# Exploring a minibinder against a DUF1841 family protein

The target is a DUF1841 family protein from Pseudomonadaceae, though the sequence used here may cover only one domain.

Target sequence: MQEHDERDEDEGFAEAALIQAIENQLESGDPATAQAVYNKLTLVGHEREDTLRLMALVLAWEIRQMMREQRPFDRERYEQALRALPELPEDDDKSDLAEMPDQ

The site is mostly helical. It includes a charged stretch (E3, E6, R7, D10), a hydrophobic surface (L18, L59, I63, M66, M67) and a loop running from Q70 to F73.

The binder has 85 residues and three helices, with helix 2 lying along the site.

Starting binder: HRLLRRLYALYRRLRRERTNYVARPEREKEKLPESEKALAAQTIFLVAIFMTLRLKAIARVIRRVENGGGDTEEEIEEEFAEILY

Here is the predicted structure of the unmutated complex.
């Protein structure tokens, strides 16, 4: 039983949950931008699974921004980042360690 | 012990915030138009997952430091940041 295995399982669960959320958005048609971006990427040659993974990375990015800024999910920011795919949004390289109080 | 004290402080802060990140948005979701509730529910679920994974990652680092591990700040940051690929 290895510490590495536990982390891999957690990361796999998170990725699966993000992918399922993307699939739900495509099935519901909300946001409509999700289907439009999916169609664009697959039309230019990205595989379905790679497309879903790229979209999942954008969703994860917005979730991280929400948590960091303590603000509600920003639908327009999320949709703009989707439209920029396959270019991924800029990752703020702030660490929780760097933001810890020194006191 | 300075690093360990900071890690415990971070853990306690995030545990408190986990509750706020779920309970408050659930109440506010109920005020949304029905067409907006599904996406809001998805994001609340995902936030709960992300917070839980962050807490688990911090706990793993705390265990290593308490057992005499020599984690660098970079290794700690990588552990926490790698919740998402």
């Amino acid at each position: 039983m290895q510490e590495h295995d536990e982390r891999d399982e957690d990361e796999g669960f998170a990725e699966a949950a993000l992918i399922q959320a993307i699939e739900n958005q495509l099935e519901s048609g909300d946001p409509a931008t999700a289907q439009a971006v999916y169609n664009k990427l697959t039309l230019v040659g990205h595989e379905r699974e790679d497309t879903l993974r790229l979209m999942a990375l954008v969703l994860a990015w917005e979730i991280r921004q929400m948590m960091r800024e303590q603000r509600p999910f920003d639908r327009e920011r999320y949709e703009q980042a989707l439209r920029a795919l396959p270019e991924l949004p800029e990752d703020d390289d702030k660490s929780d360690l760097a933001e810890m109080p020194d006191q | 012990h300075r690093l360990l004290r900071r890690l415990y402080a971070l853990y306690r802060r995030l545990r408190r915030e986990r509750t706020n990140y779920v309970a408050r948005p659930e109440r506010e979701k109920e005020k949304l138009p029905e067409s907006e509730k599904a996406l809001a529910a998805q994001t609340i679920f995902l936030v709960a997952i992300f917070m839980t994974l962050r807490l688990k990652a911090i706990a793993r680092v705390i265990r290593r430091v308490e057992n005499g591990g020599g984690d660098t700040e970079e290794e700690i940051e990588e552990e926490f940041a790698e919740i998402l690929y």

Each candidate makes one or two replacements in the incumbent, the best design so far. All structures and binding outcomes here are computed predictions, not measurements.

## E to I at position 17, L to E at position 39

Does the binder attach better after these replacements?

Prediction: No, it attaches far less well.

In the starting binder, L39 on helix 2 rests against target Q25, F73 and R75, while E17 on helix 1 only grazes target Q70. The candidate cannot be placed reliably on the target. A charge beside the target's F73 ring is plausibly costly, but either replacement could be responsible.

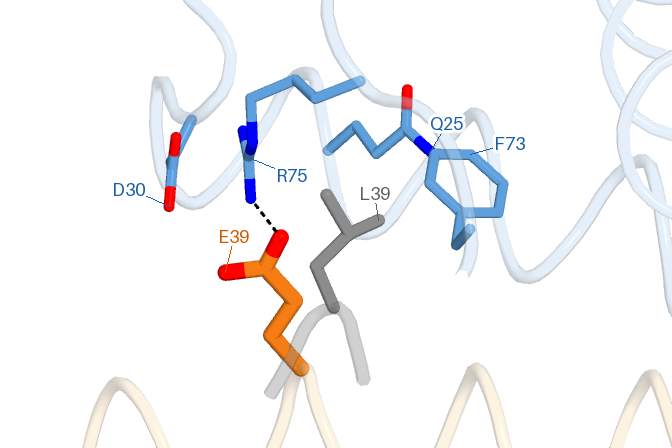
L to E at binder position 39 near target Q25, F73 and R75, with the old side chain gray, the new one orange and target residues blue. Only one of the repeated predictions is pictured each time, with dashes for its possible hydrogen bonds; the text follows the consensus of the predictions, so the two can differ.

## E to W at position 77

How does this replacement alter the interaction?

Prediction: The interaction is greatly diminished.

Binder E77, on helix 3, lies against S95 and L97 in the target's tail. A bulky tryptophan may not fit there, although no dependable model of the new complex is available to show this.

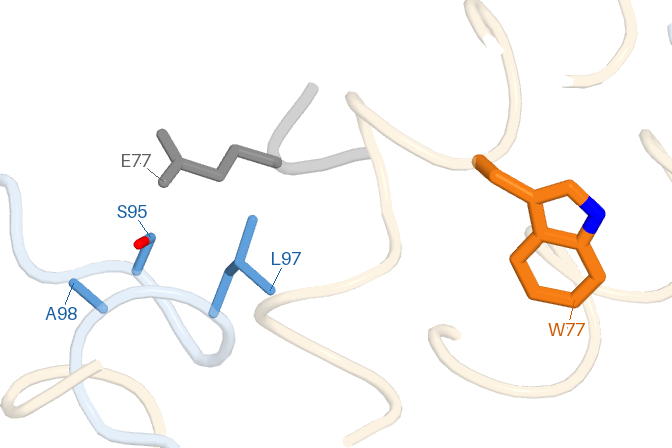
E to W at binder position 77, overlaid on the earlier pose, with target S95, L97 and A98.

## E to Q at position 17, K to H at position 56

What is the consequence for binding?

Prediction: Decline, and a steep one.

Binder K56, on helix 2, forms a salt bridge with target D10. Histidine is shorter and mostly uncharged, so it probably cannot keep that pairing. However, the candidate's placement is uncertain, and removing the charge from binder E17 may also matter.

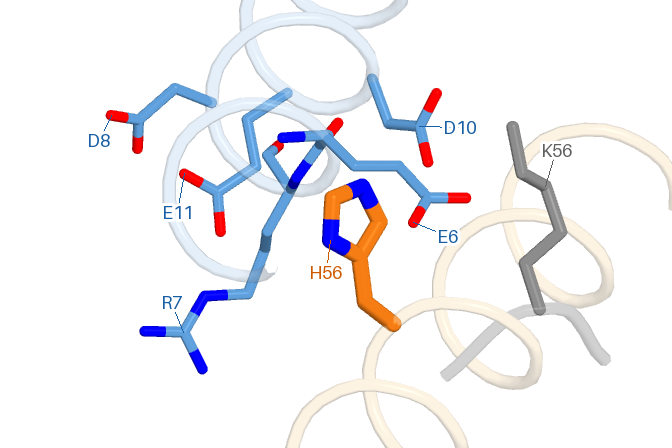
K to H at binder position 56, overlaid on the earlier pose, with target E6, R7 and D10.

## E to Y at position 79

True or false: does this replacement weaken binding?

Prediction: False; binding barely shifts.

Binder E79, on helix 3, makes a salt bridge with target R7, whereas tyrosine finds no lasting partner. Binder Y21 also loses its hydrogen bond to the backbone of target M67. Neither link seems essential, and the starting design remains the incumbent.

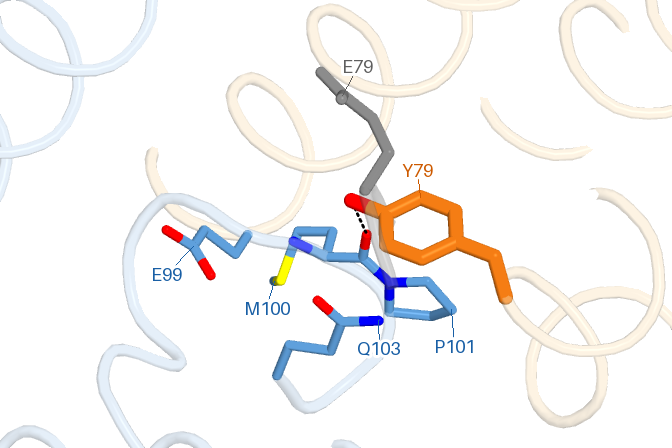
E to Y at binder position 79, with the old binder overlaid on the new pose, near target E99, M100 and P101.

## F to V at position 80, Y to A at position 85

Is this candidate a stronger binder than the incumbent?

Prediction: Yes, stronger.

Neither of the original aromatic residues holds a stable contact with the target. The smaller V80, on helix 3, settles against target M100, and A85 at the binder's end brushes target R64 and R68.

Elsewhere, binder L7 meets target M100, binder L53 meets target A14, and binder Q42 hydrogen-bonds to the backbone of target A21, while binder Y21 and M51 give up contacts. Removing bulk may let the binder seat differently, but neither replacement can take sole credit. Both carry forward.

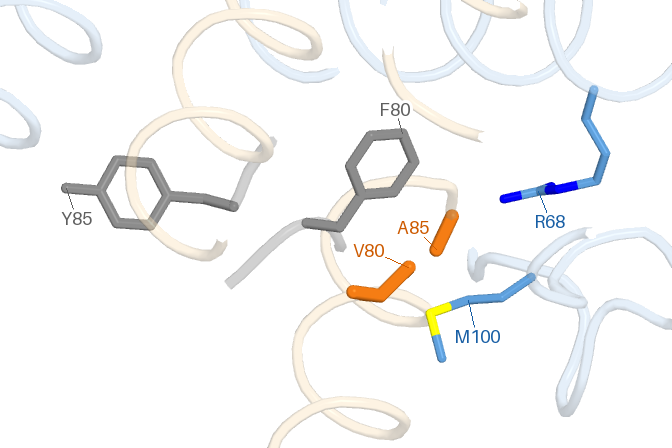
F to V at binder position 80 and Y to A at position 85, with the old binder overlaid on the new pose, near target R68 and M100.

## R to K at position 63

Does this replacement do anything to binding?

Prediction: Not really, it is neutral.

Binder R63, on helix 2, forms a salt bridge with target E6. The shorter lysine keeps the charge but loses the contact, which suggests that this bridge is dispensable. The incumbent keeps R63.

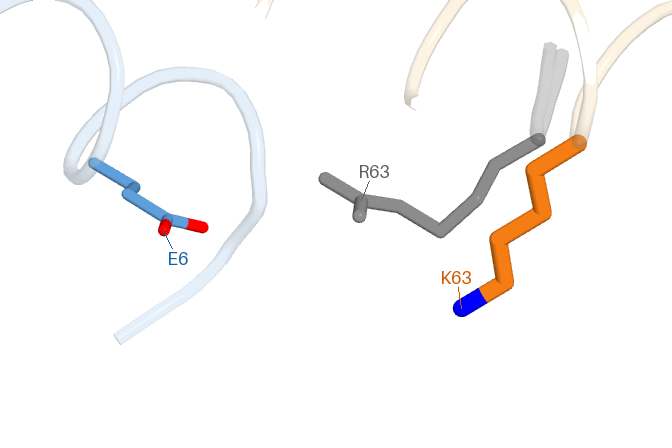
R to K at binder position 63, beside target E6.

## R to K at position 60, V to F at position 80

Do these replacements help the binder attach?

Prediction: No, it attaches less well.

Binder R60, on helix 2, lies along target E3, E6 and R7 and forms a salt bridge with D10. Lysine merely skims R7, perhaps because it lacks arginine's reach and broad charged tip. Restoring binder F80 also removes that position's contact with target M100, so the cost may be shared.

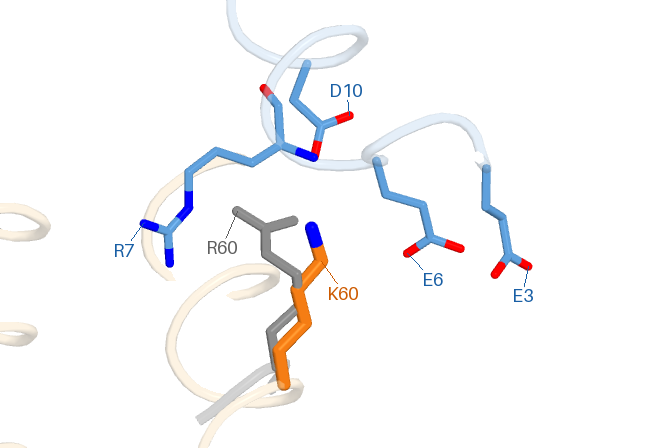
R to K at binder position 60, with target E3, E6, R7 and D10.

## A to Y at position 9, L to Q at position 39

What happens to the interaction with this pair?

Prediction: It is sharply diminished.

Binder A9, on helix 1, touches target P101, and tyrosine loses that contact. At binder position 39, glutamine gives up leucine's packing against target Q25 and F73 and only grazes D30 and R75. A polar residue seems ill suited here, though it again arrives with another replacement.

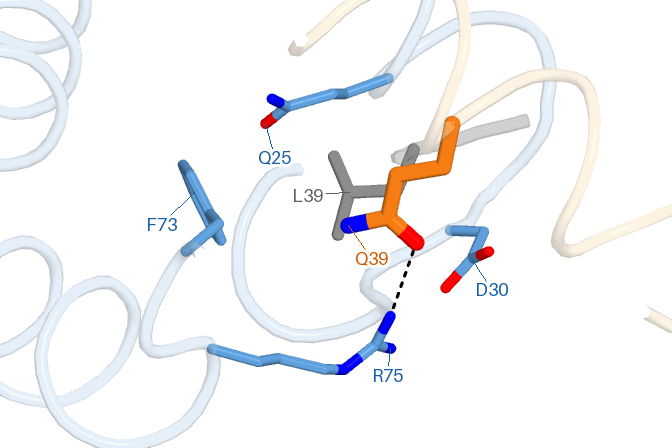
L to Q at binder position 39, with target Q25, D30, F73 and R75.

## L to I at position 84

What is the effect on binding?

Prediction: None.

Binder L84, at the end of helix 3, scarcely reaches target A98, and isoleucine has no persistent contact. Binder V80 also parts from target M100 at no apparent cost, a reason not to lean heavily on that contact as an explanation. The incumbent stands.

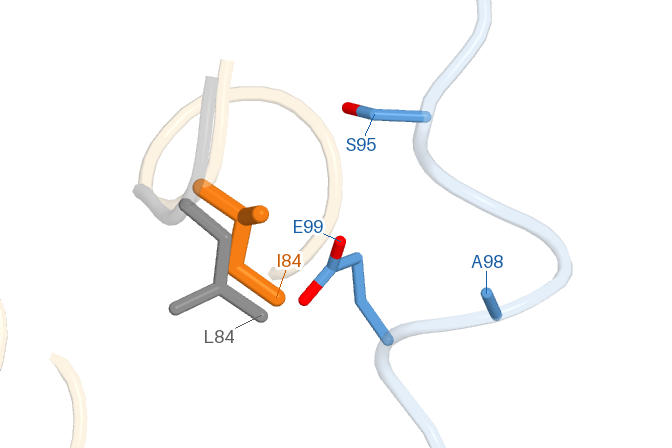
L to I at binder position 84, with target S95, A98 and E99.

## R to A at position 60, A to G at position 85

True or false: is this candidate a weaker binder?

Prediction: True, it is weaker.

Alanine loses all of binder R60's contacts, including the salt bridge with target D10. Binder G85 gains a backbone hydrogen bond to target R68, apparently without compensating. Both candidates lacking R60 fare worse, which points to the arginine, although neither isolates it.

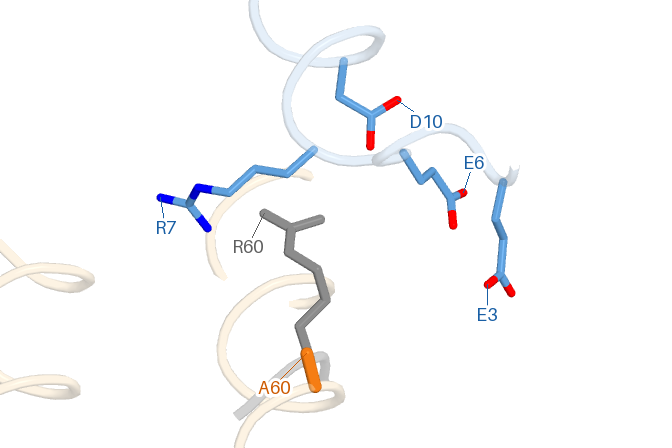
R to A at binder position 60, with target E3, E6, R7 and D10.

## R to Y at position 24, K to R at position 56

Does this candidate bind more strongly than the incumbent?

Prediction: Yes, more strongly.

Where binder K56 pairs with target D10, R56 forms salt bridges with both E6 and D10. Binder R60 also gains a bridge to target E6. Position 24, on helix 1, has no regular target contact before or after.

Arginine's ability to span neighboring acids is the likelier explanation, but the tyrosine may contribute. Both replacements join the incumbent.

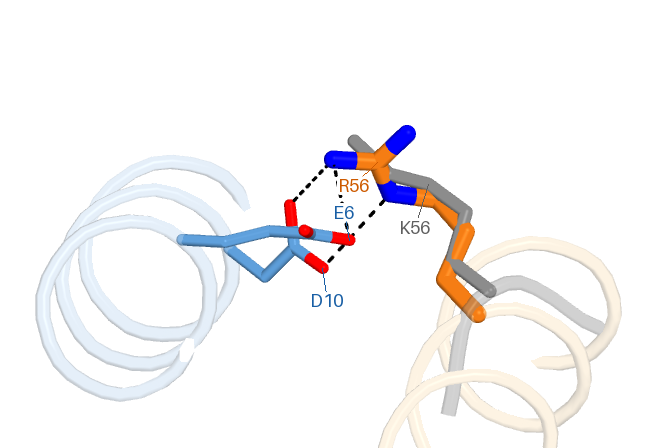
K to R at binder position 56, with target E6 and D10.

## A to W at position 23

Does this change binding at all?

Prediction: Not appreciably.

Binder A23, on helix 1, does not engage the target, while tryptophan reaches target M66. The added hydrophobic contact brings no predicted gain, for reasons the contacts do not reveal, and the replacement is not kept.

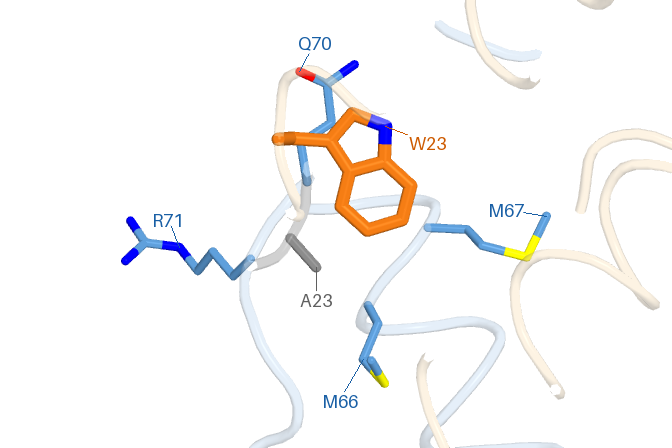
A to W at binder position 23, with the old binder overlaid on the new pose, near target M66, M67, Q70 and R71.

## P to L at position 25

Does the binder attach better with this replacement?

Prediction: Yes, it attaches far better.

Binder P25 sits in helix 1 without a stable target contact. Leucine nestles against target M66 and P72. One turn away, binder Y21 gains a hydrogen bond to the backbone of target M66 and packs against M67 and Q70.

Proline lacks the backbone hydrogen that a regular helix uses, so leucine may both steady the helix and supply a well-placed hydrophobic side chain. This candidate becomes the incumbent.

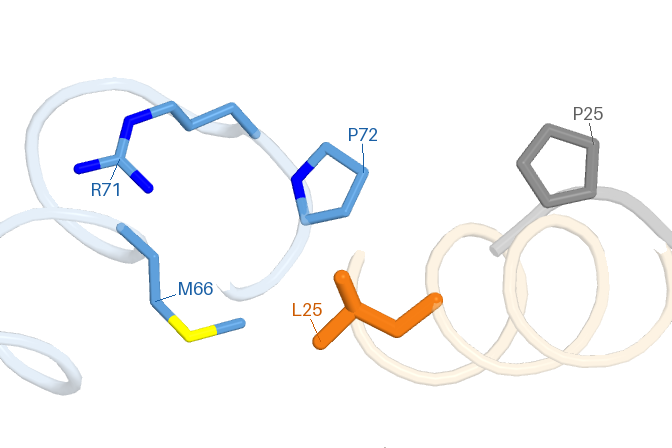
P to L at binder position 25, with the old binder overlaid on the new pose, near target M66, R71 and P72.

## L to I at position 53

How does this replacement affect the interaction?

Prediction: It leaves it essentially unaltered.

On binder helix 2, leucine and isoleucine both rest against target D10 and A14. The spot seems to accept either branching pattern in a side chain of this size. The incumbent keeps L53.

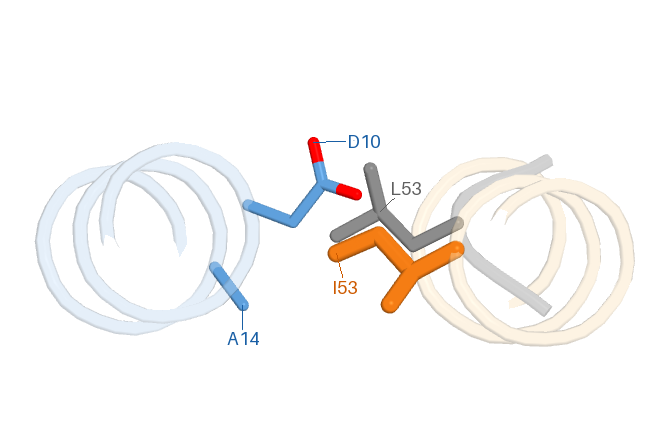
L to I at binder position 53, with target D10 and A14.

## F to R at position 45, L to I at position 53

What difference does this pair make to binding?

Prediction: None.

Binder I53 again preserves the contacts with target D10 and A14. Position 45, also on helix 2, engages the target as neither phenylalanine nor arginine, which probably explains why so drastic a change is tolerated. Neither replacement is kept.

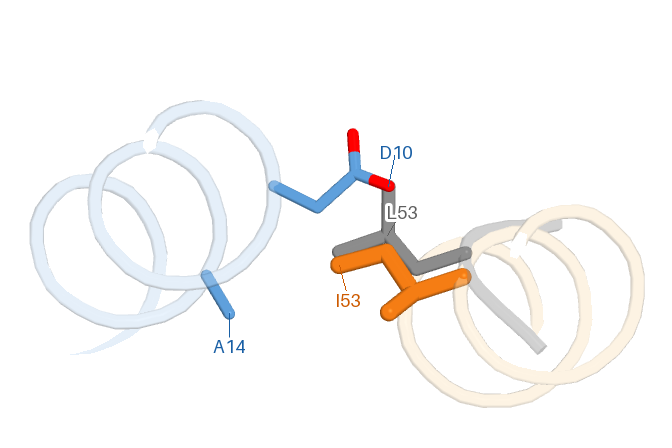
L to I at binder position 53 in this paired candidate, with target D10 and A14.

## E to D at position 17, L to M at position 39

True or false: do these replacements weaken binding?

Prediction: False; it stays about the same.

Binder position 17 remains acidic, with no lasting target contact either way. Binder M39 keeps leucine's contacts with target P31 and F73, trading Q25 and R75 for Y78. This fits a preference for hydrophobic side chains at 39. The incumbent is unchanged.

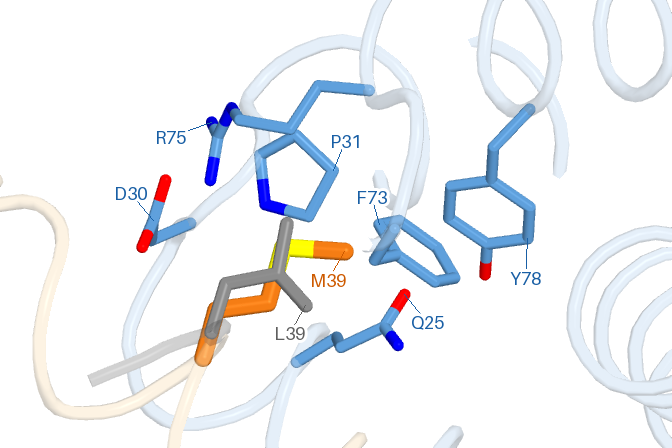
L to M at binder position 39, with target Q25, P31, F73, R75 and Y78.

## The resulting design

The best design overall comes from P to L at position 25. It also carries R to Y at position 24, K to R at position 56, F to V at position 80 and Y to A at position 85. It is predicted to bind far better than the start, and its interface is modelled with confidence.

Final binder: HRLLRRLYALYRRLRRERTNYVAYLEREKEKLPESEKALAAQTIFLVAIFMTLRLRAIARVIRRVENGGGDTEEEIEEEVAEILA

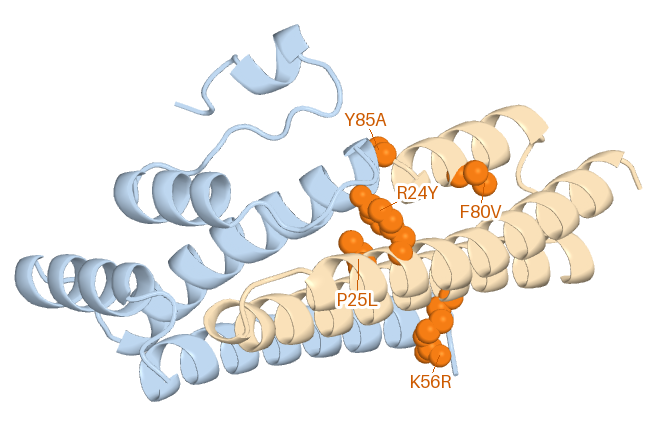
The final complex, with the target pale blue, the binder pale orange and side chains that differ from the start as orange spheres.

## What this target wants from a binder

The predictions favor a hydrophobic face on helix 2. Binder L46, V47, F50 and M51, along with T43, cover the surface around target L18, I63 and M67, although no candidate tests them. Binder position 39 appears to need a nonpolar side chain, leucine or methionine, against target F73, and position 53 accepts leucine or isoleucine.

Farther along that helix, they favor arginines at binder positions 56 and 60, facing target E6 and D10. On helix 1, the clearest single gain is leucine at 25, which joins binder Y21 and Y24 against target M66 and the adjoining loop.

The predictions argue against proline at binder position 25 and tryptophan at 77. Paired replacements also caution, less conclusively, against polar residues at 39, histidine at 56, shorter side chains at 60, tyrosine at 9 and loss of the acid at 17.